A surface that mixes leucines with amides, acids and exposed backbone poses a double problem: a binder must cover the nonpolar patches while replacing the hydrogen bonds that polar groups lose when water leaves. A phosphopantetheine-binding protein from Pseudomonas presented such a site, spread over helices and adjoining loops, to a 114-residue nanobody. All structures and binding effects here were computational estimates and remain to be confirmed by experiment.

Target sequence: MFEFICTTIREMAGQGLLPAHLQQVPLRPQDCLVDLGLDSLGQLTLLSELQARLDVAEQRDGIDGFTPLAELGHWLATASGSPAAVAS

Starting nanobody: QVQLVETGGGLVQPGGSLRLSCTASGFTVSRYTMTWYRQAPGKQRELVAVILADSDKTNYTDSVRGRFTISRDNTKNMVYLQMNSLKPEDTAVYYCNVILNNSWGQGTQVTVSS

Backbone model:
């Protein structure tokens, strides 16, 4: 799921929906959306797109701009009914 | 229960204008981020515009920025997409979406042709 999030971020940056620098900067599982420079508009735009691509209709709880991308990926995998490869 | 119905599409000449409407039921549009998408034949569905819950902040994909305007009317529980300076490449089926909905409606066809 993390790689899917990264791919989505890169595509959206190329479309002008997210800051352009996100097309090239390294994206690491521990990064949060605030670290990437996303304000509330960018954060909610990304979440809406990820949920639309995965057909996730659950309203998230406990996910915010300080949530690591890996944790966001875990939540999306759980919400989409795909058990994440998030093994301990 | 959550339903979104798109209307207002049609045939228009290049440079023309259309306003699309999205009628929402089962939820209050002001409390959720609302989006417009479009899908041209043979292409992937593309995010076009977004409007945030409560703050009415908006964003657009680069190809429509300055030409399209997303808005909402909370008294009618509706979301709009005003499309100006239309181009042939805007030809697509347009869909509205909300984070609560996990299926796509039929959309509304927009055709820009001379």
């Amino acid at each position: 799921m993390f790689e899917f999030i990264c791919t989505t971020i890169r595509e959206m940056a190329g479309q002008g929906l997210l800051p352009a620098h996100l097309q090239q900067v390294p994206l690491r599982p521990q990064d949060c959306l605030v670290d990437l420079g996303l304000d509330s508009l960018g954060q909610l735009t990304l979440l809406s797109e990820l949920q639309a691509r995965l057909d996730v209709a659950e309203q998230r709880d406990g996910i915010d701009g300080f949530t690591p991308l890996a944790e966001l990926g875990h939540w999306l995998a759980t919400a989409s009914g795909s058990p994440a490869a998030v093994a301990s | 229960q959550v339903q979104l119905v798109e209307t207002g599409g049609g045939l228009v000449q290049p440079g023309g204008s259309l306003r699309l409407s999205c009628t929402a039921s089962g939820f209050t549009v002001s409390r959720y981020t609302m989006t417009w998408y479009r899908q041209a034949p043979g292409k992937q569905r593309e995010l076009v515009a977004v409007i945030l819950a409560d703050s009415d902040k908006t964003n657009y994909t680069d190809s429509v920025r300055g030409r399209f305007t997303i808005s909402r009317d909370n008294t009618k529980n509706m979301v709009y997409l005003q499309m100006n300076s239309l181009k042939p490449e805007d030809t697509a089926v347009y869909y509205c979406n909300v984070i609560l909905n996990n299926s796509w409606g039929q959309g509304t066809q927009v055709t820009v042709s001379s």

Residues are numbered sequentially along each chain, without an antibody numbering scheme. In the starting model, the nanobody's CDR2 lay against target residues 40–45 and its CDR3 against residues 47–57, while its framework reached Gln15, Gly16, Leu17, Glu49 and Ala52 of the target. Each mutant was built on and compared with the reference, the best design up to that point.

## Mutant 1: T58K/N59Y

In CDR2, Thr58 grazed the target's Leu41, while Asn59 packed on that leucine and hydrogen-bonded to the backbone of target Leu17. The mutant ranked far lower and had no reliable pose. Tyrosine probably could not reproduce the short amide's backbone bond, although the added lysine may also have mattered.

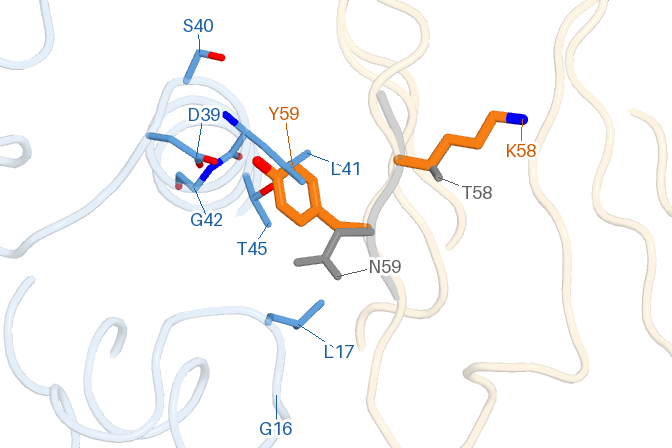
T58K/N59Y is overlaid on the reference pose near target Leu17, Leu41 and Thr45, with old side chains gray, new ones orange and target residues blue. Each close-up shows one of several predicted models, with close polar atoms joined by dashes; some don't hold up in repeat predictions, and the text doesn't count them.

## Mutant 2: I99V/L100F

In CDR3, Ile99 rested on the target's Leu47 and Gln51, and Leu100 brushed its Ala57 and Gln59. This pair underperformed in silico. With no dependable pose, there were no contacts to show whether the shorter valine or the rigid phenyl ring was responsible.

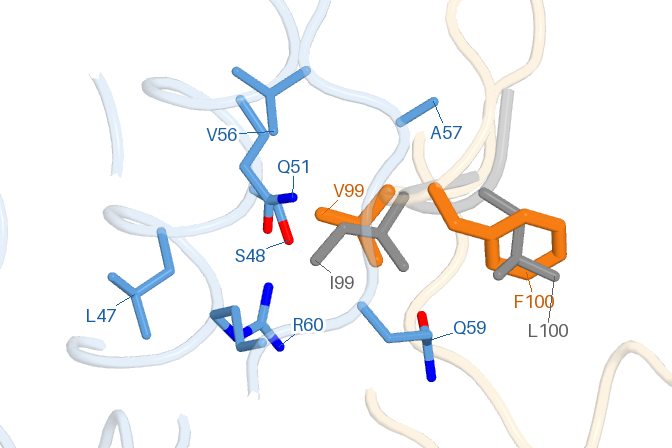
I99V/L100F is shown with target Leu47, Gln51, Ala57 and Gln59.

## Mutant 3: Y32L/L52F

Tyr32 of CDR1 only skimmed target Gln59, whereas Leu52 of CDR2 sat against the target's Ser40, Leu41 and Leu44. The mutant was expected to be a much weaker binder, and its placement was uncertain. A flat ring may have fitted this leucine-rich patch less well than a branched aliphatic chain.

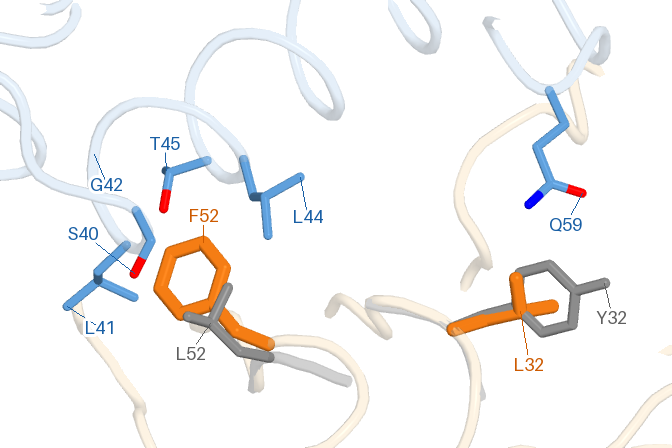
Y32L/L52F is overlaid on the reference pose beside target Ser40, Leu41, Leu44 and Gln59.

## Mutant 4: V50H/L52Y

These substitutions replaced Val50, which packed on target Thr45, and Leu52 on the neighboring leucine patch. They were expected to reduce affinity sharply. No convincing complex emerged, plausibly because two larger, more polar rings crowded a surface that aliphatic groups had covered.

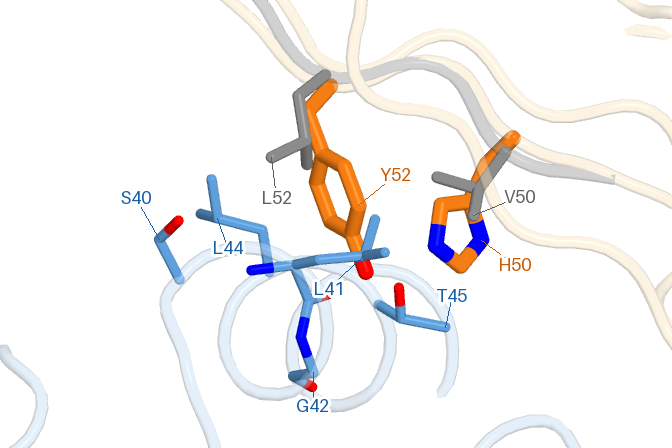
V50H/L52Y is overlaid on the reference pose near target Leu41, Leu44 and Thr45.

## Mutant 5: Y32K/L52P

Lysine replaced the peripheral Tyr32, and proline replaced Leu52, the partner of target Ser40, Leu41 and Leu44. The design ranked far lower, without a settled pose. Proline lacks both leucine's reach and a backbone NH, so it may have lost packing and distorted CDR2; the lysine's share was unknown.

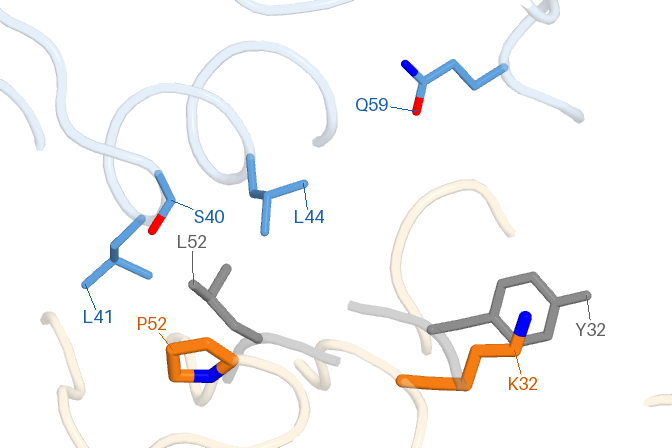
Y32K/L52P is shown with target Ser40, Leu41, Leu44 and Gln59.

## Mutant 6: V50D/L52Y

An acid took the place of Val50 against target Thr45, and tyrosine again replaced Leu52 beside the target's leucines. The mutant underperformed by a wide margin in silico and could not be placed with confidence. Burying a carboxylate without a countercharge would be costly, on top of any misfit of the ring.

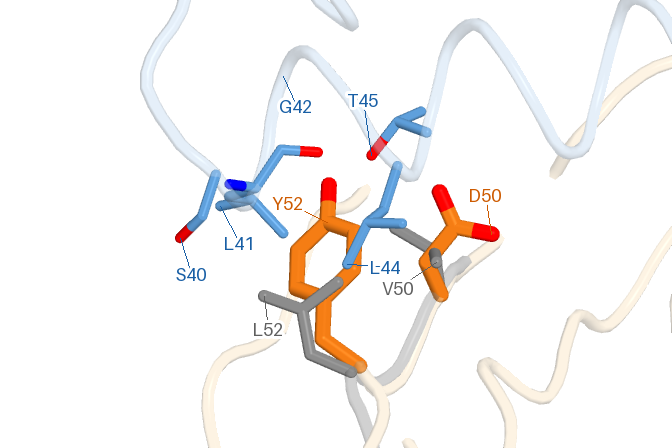
V50D/L52Y is overlaid on the reference pose beside target Leu41, Leu44 and Thr45.

## Mutant 7: Y32T/I99V

Both side chains shrank: Tyr32, at the edge of target Gln59, and Ile99, on target Leu47 and Gln51. The mutant ranked about level with the reference and was not adopted. Thr32 made no lasting contact, while Val99 packed on target Ser48. Both positions seemed to have some latitude, which cast suspicion on the position 52 substitutions in mutants 3 and 5 and on L100F in mutant 2.

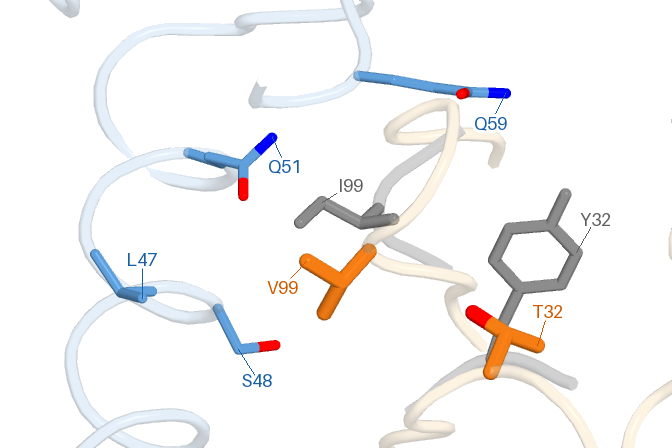
Y32T/I99V is shown with target Leu47, Ser48, Gln51 and Gln59.

## Mutant 8: N59S/N102K

Asn59 had bonded to the backbone of target Leu17, and Asn102 of CDR3 had lain against target Asp55 and Ala57. The result was expected to be a weaker binder. Although lysine might have paired with the aspartate, no reliable pose supported this, and serine may have been too short to keep the backbone bond.

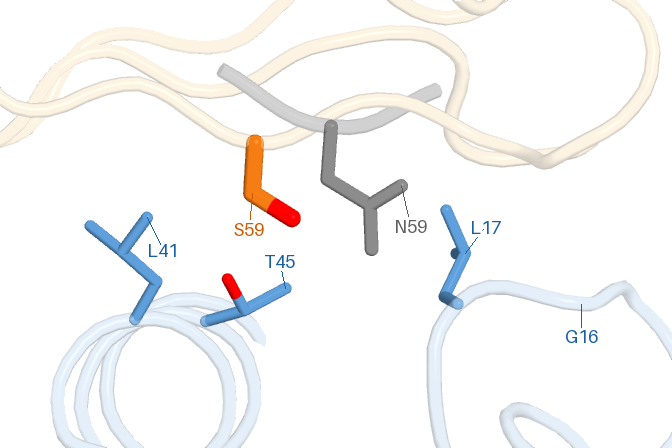
N59S is shown with target Gly16, Leu17, Leu41 and Thr45.

## Mutant 9: L100W/N102S

Leu100, in faint contact with target Ala57 and Gln59, became tryptophan, while Asn102, on target Asp55 and Ala57, became serine. The mutant far outperformed the reference in silico and replaced it.

Trp100 packed on the target's Leu47, Gln51, Val56, Glu58, Gln59 and Trp75 and formed a backbone hydrogen bond with Gln51. Ser102 stayed against target Asp55. Elsewhere, Ile99 exchanged target Gln51 for Ser48, and Asn59 gained packing on target Leu17 and a hydrogen bond to Thr45. The broad indole probably covered nonpolar surface that leucine had left unused, though its effect was not separated from the serine's.

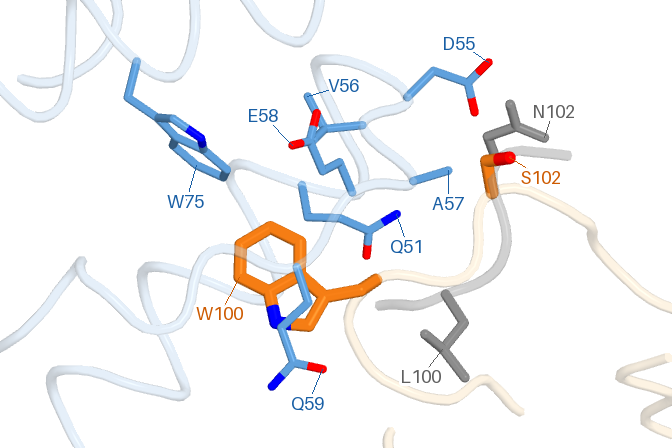
L100W/N102S is shown with target Gln51, Asp55, Val56, Glu58, Gln59 and Trp75.

## Mutant 10: T58S/N101Q

Thr58 lightly touched target Leu41, and Asn101 of CDR3 had a backbone hydrogen bond with target Gln51. These conservative substitutions were expected to enhance affinity, and the mutant became the reference.

Ser58 still grazed target Leu41, and Gln101 merely brushed Ala57. Ser102 gained a hydrogen bond to target Asp55 and Val50 packed on Thr45 again, but Asn59 gave up its recently gained contacts and Tyr37 lost a bond to the backbone of target Ser48. The substituted residues' own contacts did not explain the gain, which may have come from a small resettling of the interface.

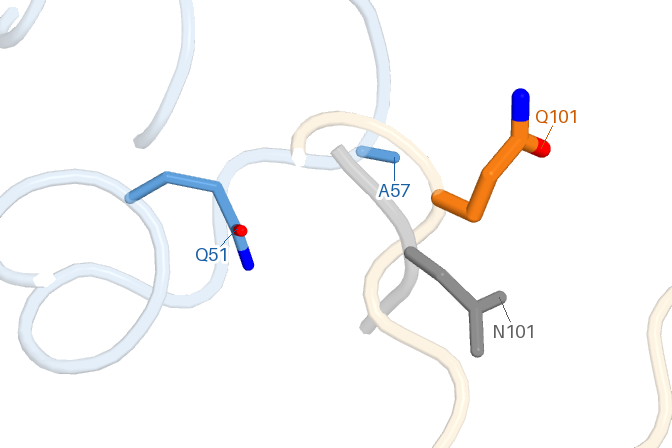
N101Q is shown with target Gln51 and Ala57.

## Mutant 11: N59D/S102N

Asn59 still bonded to the backbone of target Leu17 and packed on Leu41, while Ser102 bonded to target Asp55 and packed on Ala57. The mutant ranked far lower and lacked a credible pose. Aspartate has asparagine's shape but no side-chain donor, so it may have turned a charge toward a backbone carbonyl. Losing the serine's bond could have added to the cost.

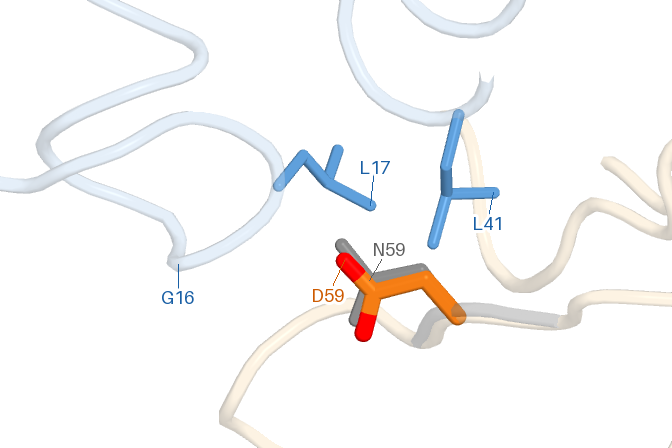
N59D is overlaid on the reference pose near target Gly16, Leu17 and Leu41.

## Mutant 12: W100V/Q101N

Trp100 spanned the target from Leu47 to Trp75, hydrogen-bonding to Gln51 and Gln59, whereas Gln101 just reached Ala57. The pair was expected to reduce affinity. Val100 packed only on target Gln59, and Asn101 still brushed Ala57. Ile99 also left target Leu47 and Ser48, and Ser102 lost its bond to Asp55, suggesting that the indole had helped position the whole loop.

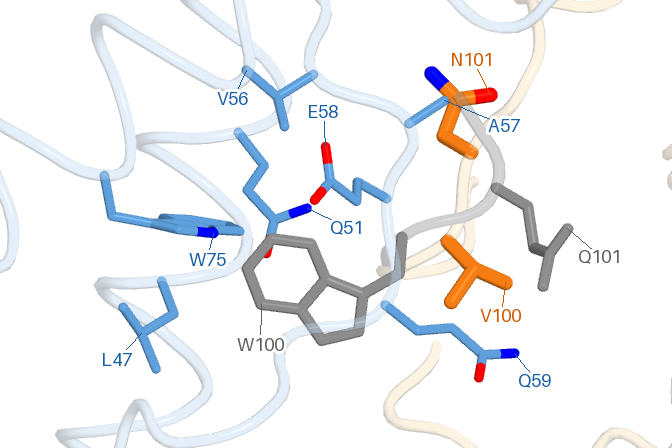
W100V/Q101N is shown with target Leu47, Gln51, Val56, Ala57, Gln59 and Trp75.

## Mutant 13: T28P/Q101N

Thr28 of CDR1 had no persistent target contact, and Gln101 had only its slight one with target Ala57. The mutant was expected to be a much weaker binder. Neither new residue engaged the target steadily, yet Ile99 and Trp100 both lost target Leu47, and Trp100 also lost Val56. An indirect change in loop shape seemed likely. Asn101 had been tolerated in mutant 9, so the proline may have contributed.

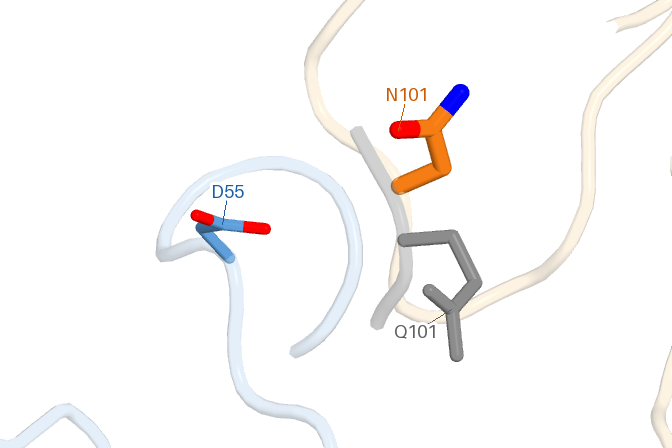
Q101N is shown near target Asp55, with the reference binder overlaid on the mutant's pose.

## Mutant 14: V50T/S58G

Val50 lay on target Thr45, and Ser58 at the edge of target Leu41. In silico, the mutant underperformed heavily, with no trustworthy pose. Threonine keeps valine's shape but trades a methyl for a hydroxyl, which may have been costly to bury; glycine could also have loosened CDR2.

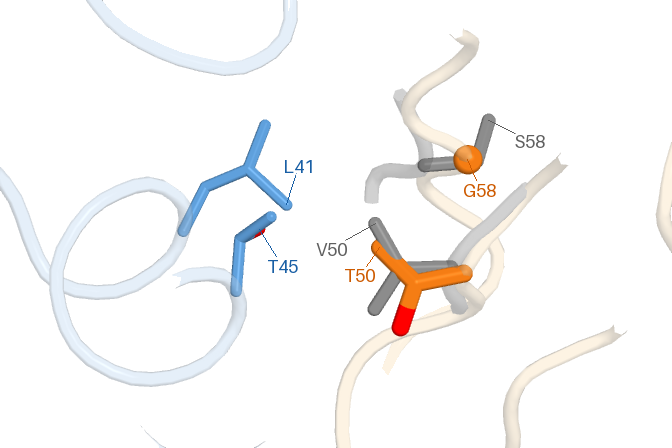
V50T/S58G is overlaid on the reference pose beside target Leu41 and Thr45.

## Mutant 15: V50G/S58T

Glycine removed the Val50 side chain from target Thr45, and Ser58, near target Leu41, reverted to threonine. This design ranked far lower and found no consistent placement. Because Thr58 had been compatible with earlier references, a gap left at position 50 was the likelier cause.

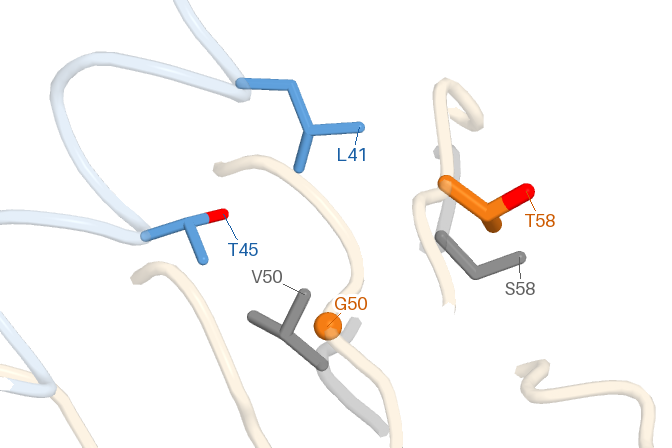
V50G/S58T is shown with target Leu41 and Thr45.

## Mutant 16: V98S/W100Y

In CDR3, Val98 grazed target Gln51, while Trp100 made its broad contact with target Leu47, Val56, Trp75 and their neighbors. The mutant was expected to be a weaker binder. Ser98 had no steady contact, and Tyr100 only skimmed target Ala57, Glu58 and Gln59. Aromatic character alone was apparently insufficient, although the serine may also have altered the loop.

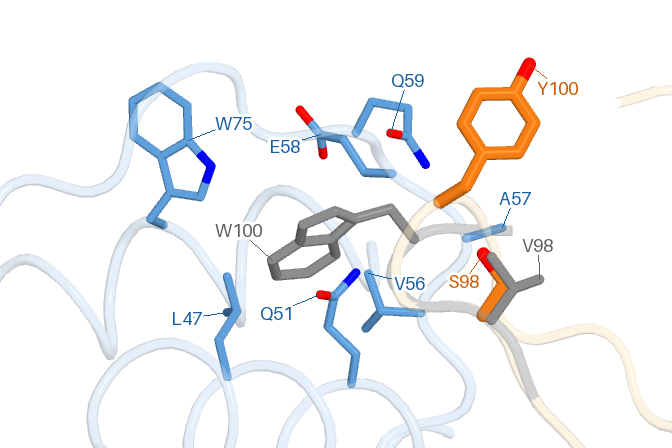
V98S/W100Y is shown with target Leu47, Gln51, Val56, Glu58, Gln59 and Trp75.

## Mutant 17: T35D/W100M

Thr35 of CDR1 lightly touched target Ser48, and Trp100 covered the patch around target Val56 and Trp75. A large reduction in affinity was expected, and no pose was convincing. Flexible methionine probably could not replace the indole's surface, and the new acid may have been unwelcome near the target's Glu49.

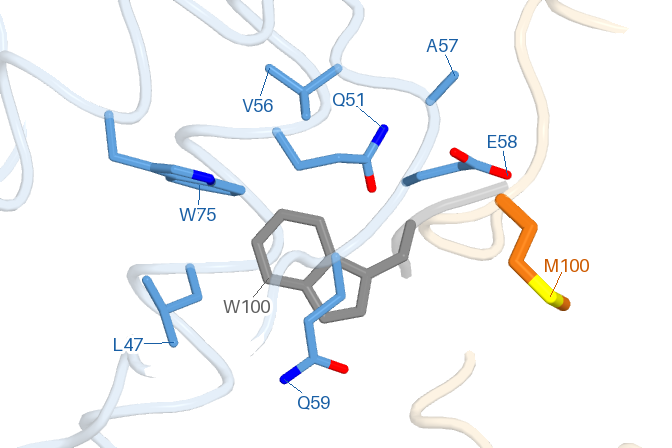
T35D/W100M is overlaid on the reference pose near target Leu47, Gln51, Val56 and Trp75.

## What the predictions favored

The best design was mutant 10, carrying T58S/L100W/N101Q/N102S. It ranked far higher than the starting nanobody, although its predicted interface was only moderately confident.

Final nanobody: QVQLVETGGGLVQPGGSLRLSCTASGFTVSRYTMTWYRQAPGKQRELVAVILADSDKSNYTDSVRGRFTISRDNTKNMVYLQMNSLKPEDTAVYYCNVIWQSSWGQGTQVTVSS

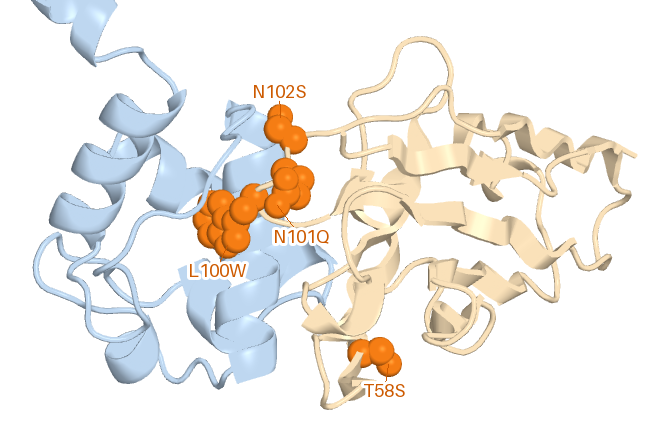
The final complex shows the target in pale blue and the binder in pale orange, with side chains that differ from the start as orange spheres.

In CDR3, the predictions favored tryptophan at position 100, reaching the target's Leu47, Val56 and Trp75. Beside it they favored a branched aliphatic residue at 99, glutamine at 101, and a small hydroxyl at 102 facing target Asp55. In CDR2 they favored Val50 on target Thr45, Leu52 on target Leu41 and Leu44, serine at 58, and the neutral amide of Asn59 against the backbone of target Leu17.

The framework supplied the rest, though it was never varied. Its Thr61, Asp62 and Arg65 bonded to the backbone of target Gln15 and Gly16, and its Tyr37 to target Glu49. Its Leu47 packed on target Leu17 and Glu49, and its Trp104 on target Ala52.

Because substitutions came in pairs, these preferences remained inferences. The predictions argued against polar residues or glycine at binder position 50, aromatics or proline at 52, loss of the amide at 59, and anything smaller than tryptophan at 100.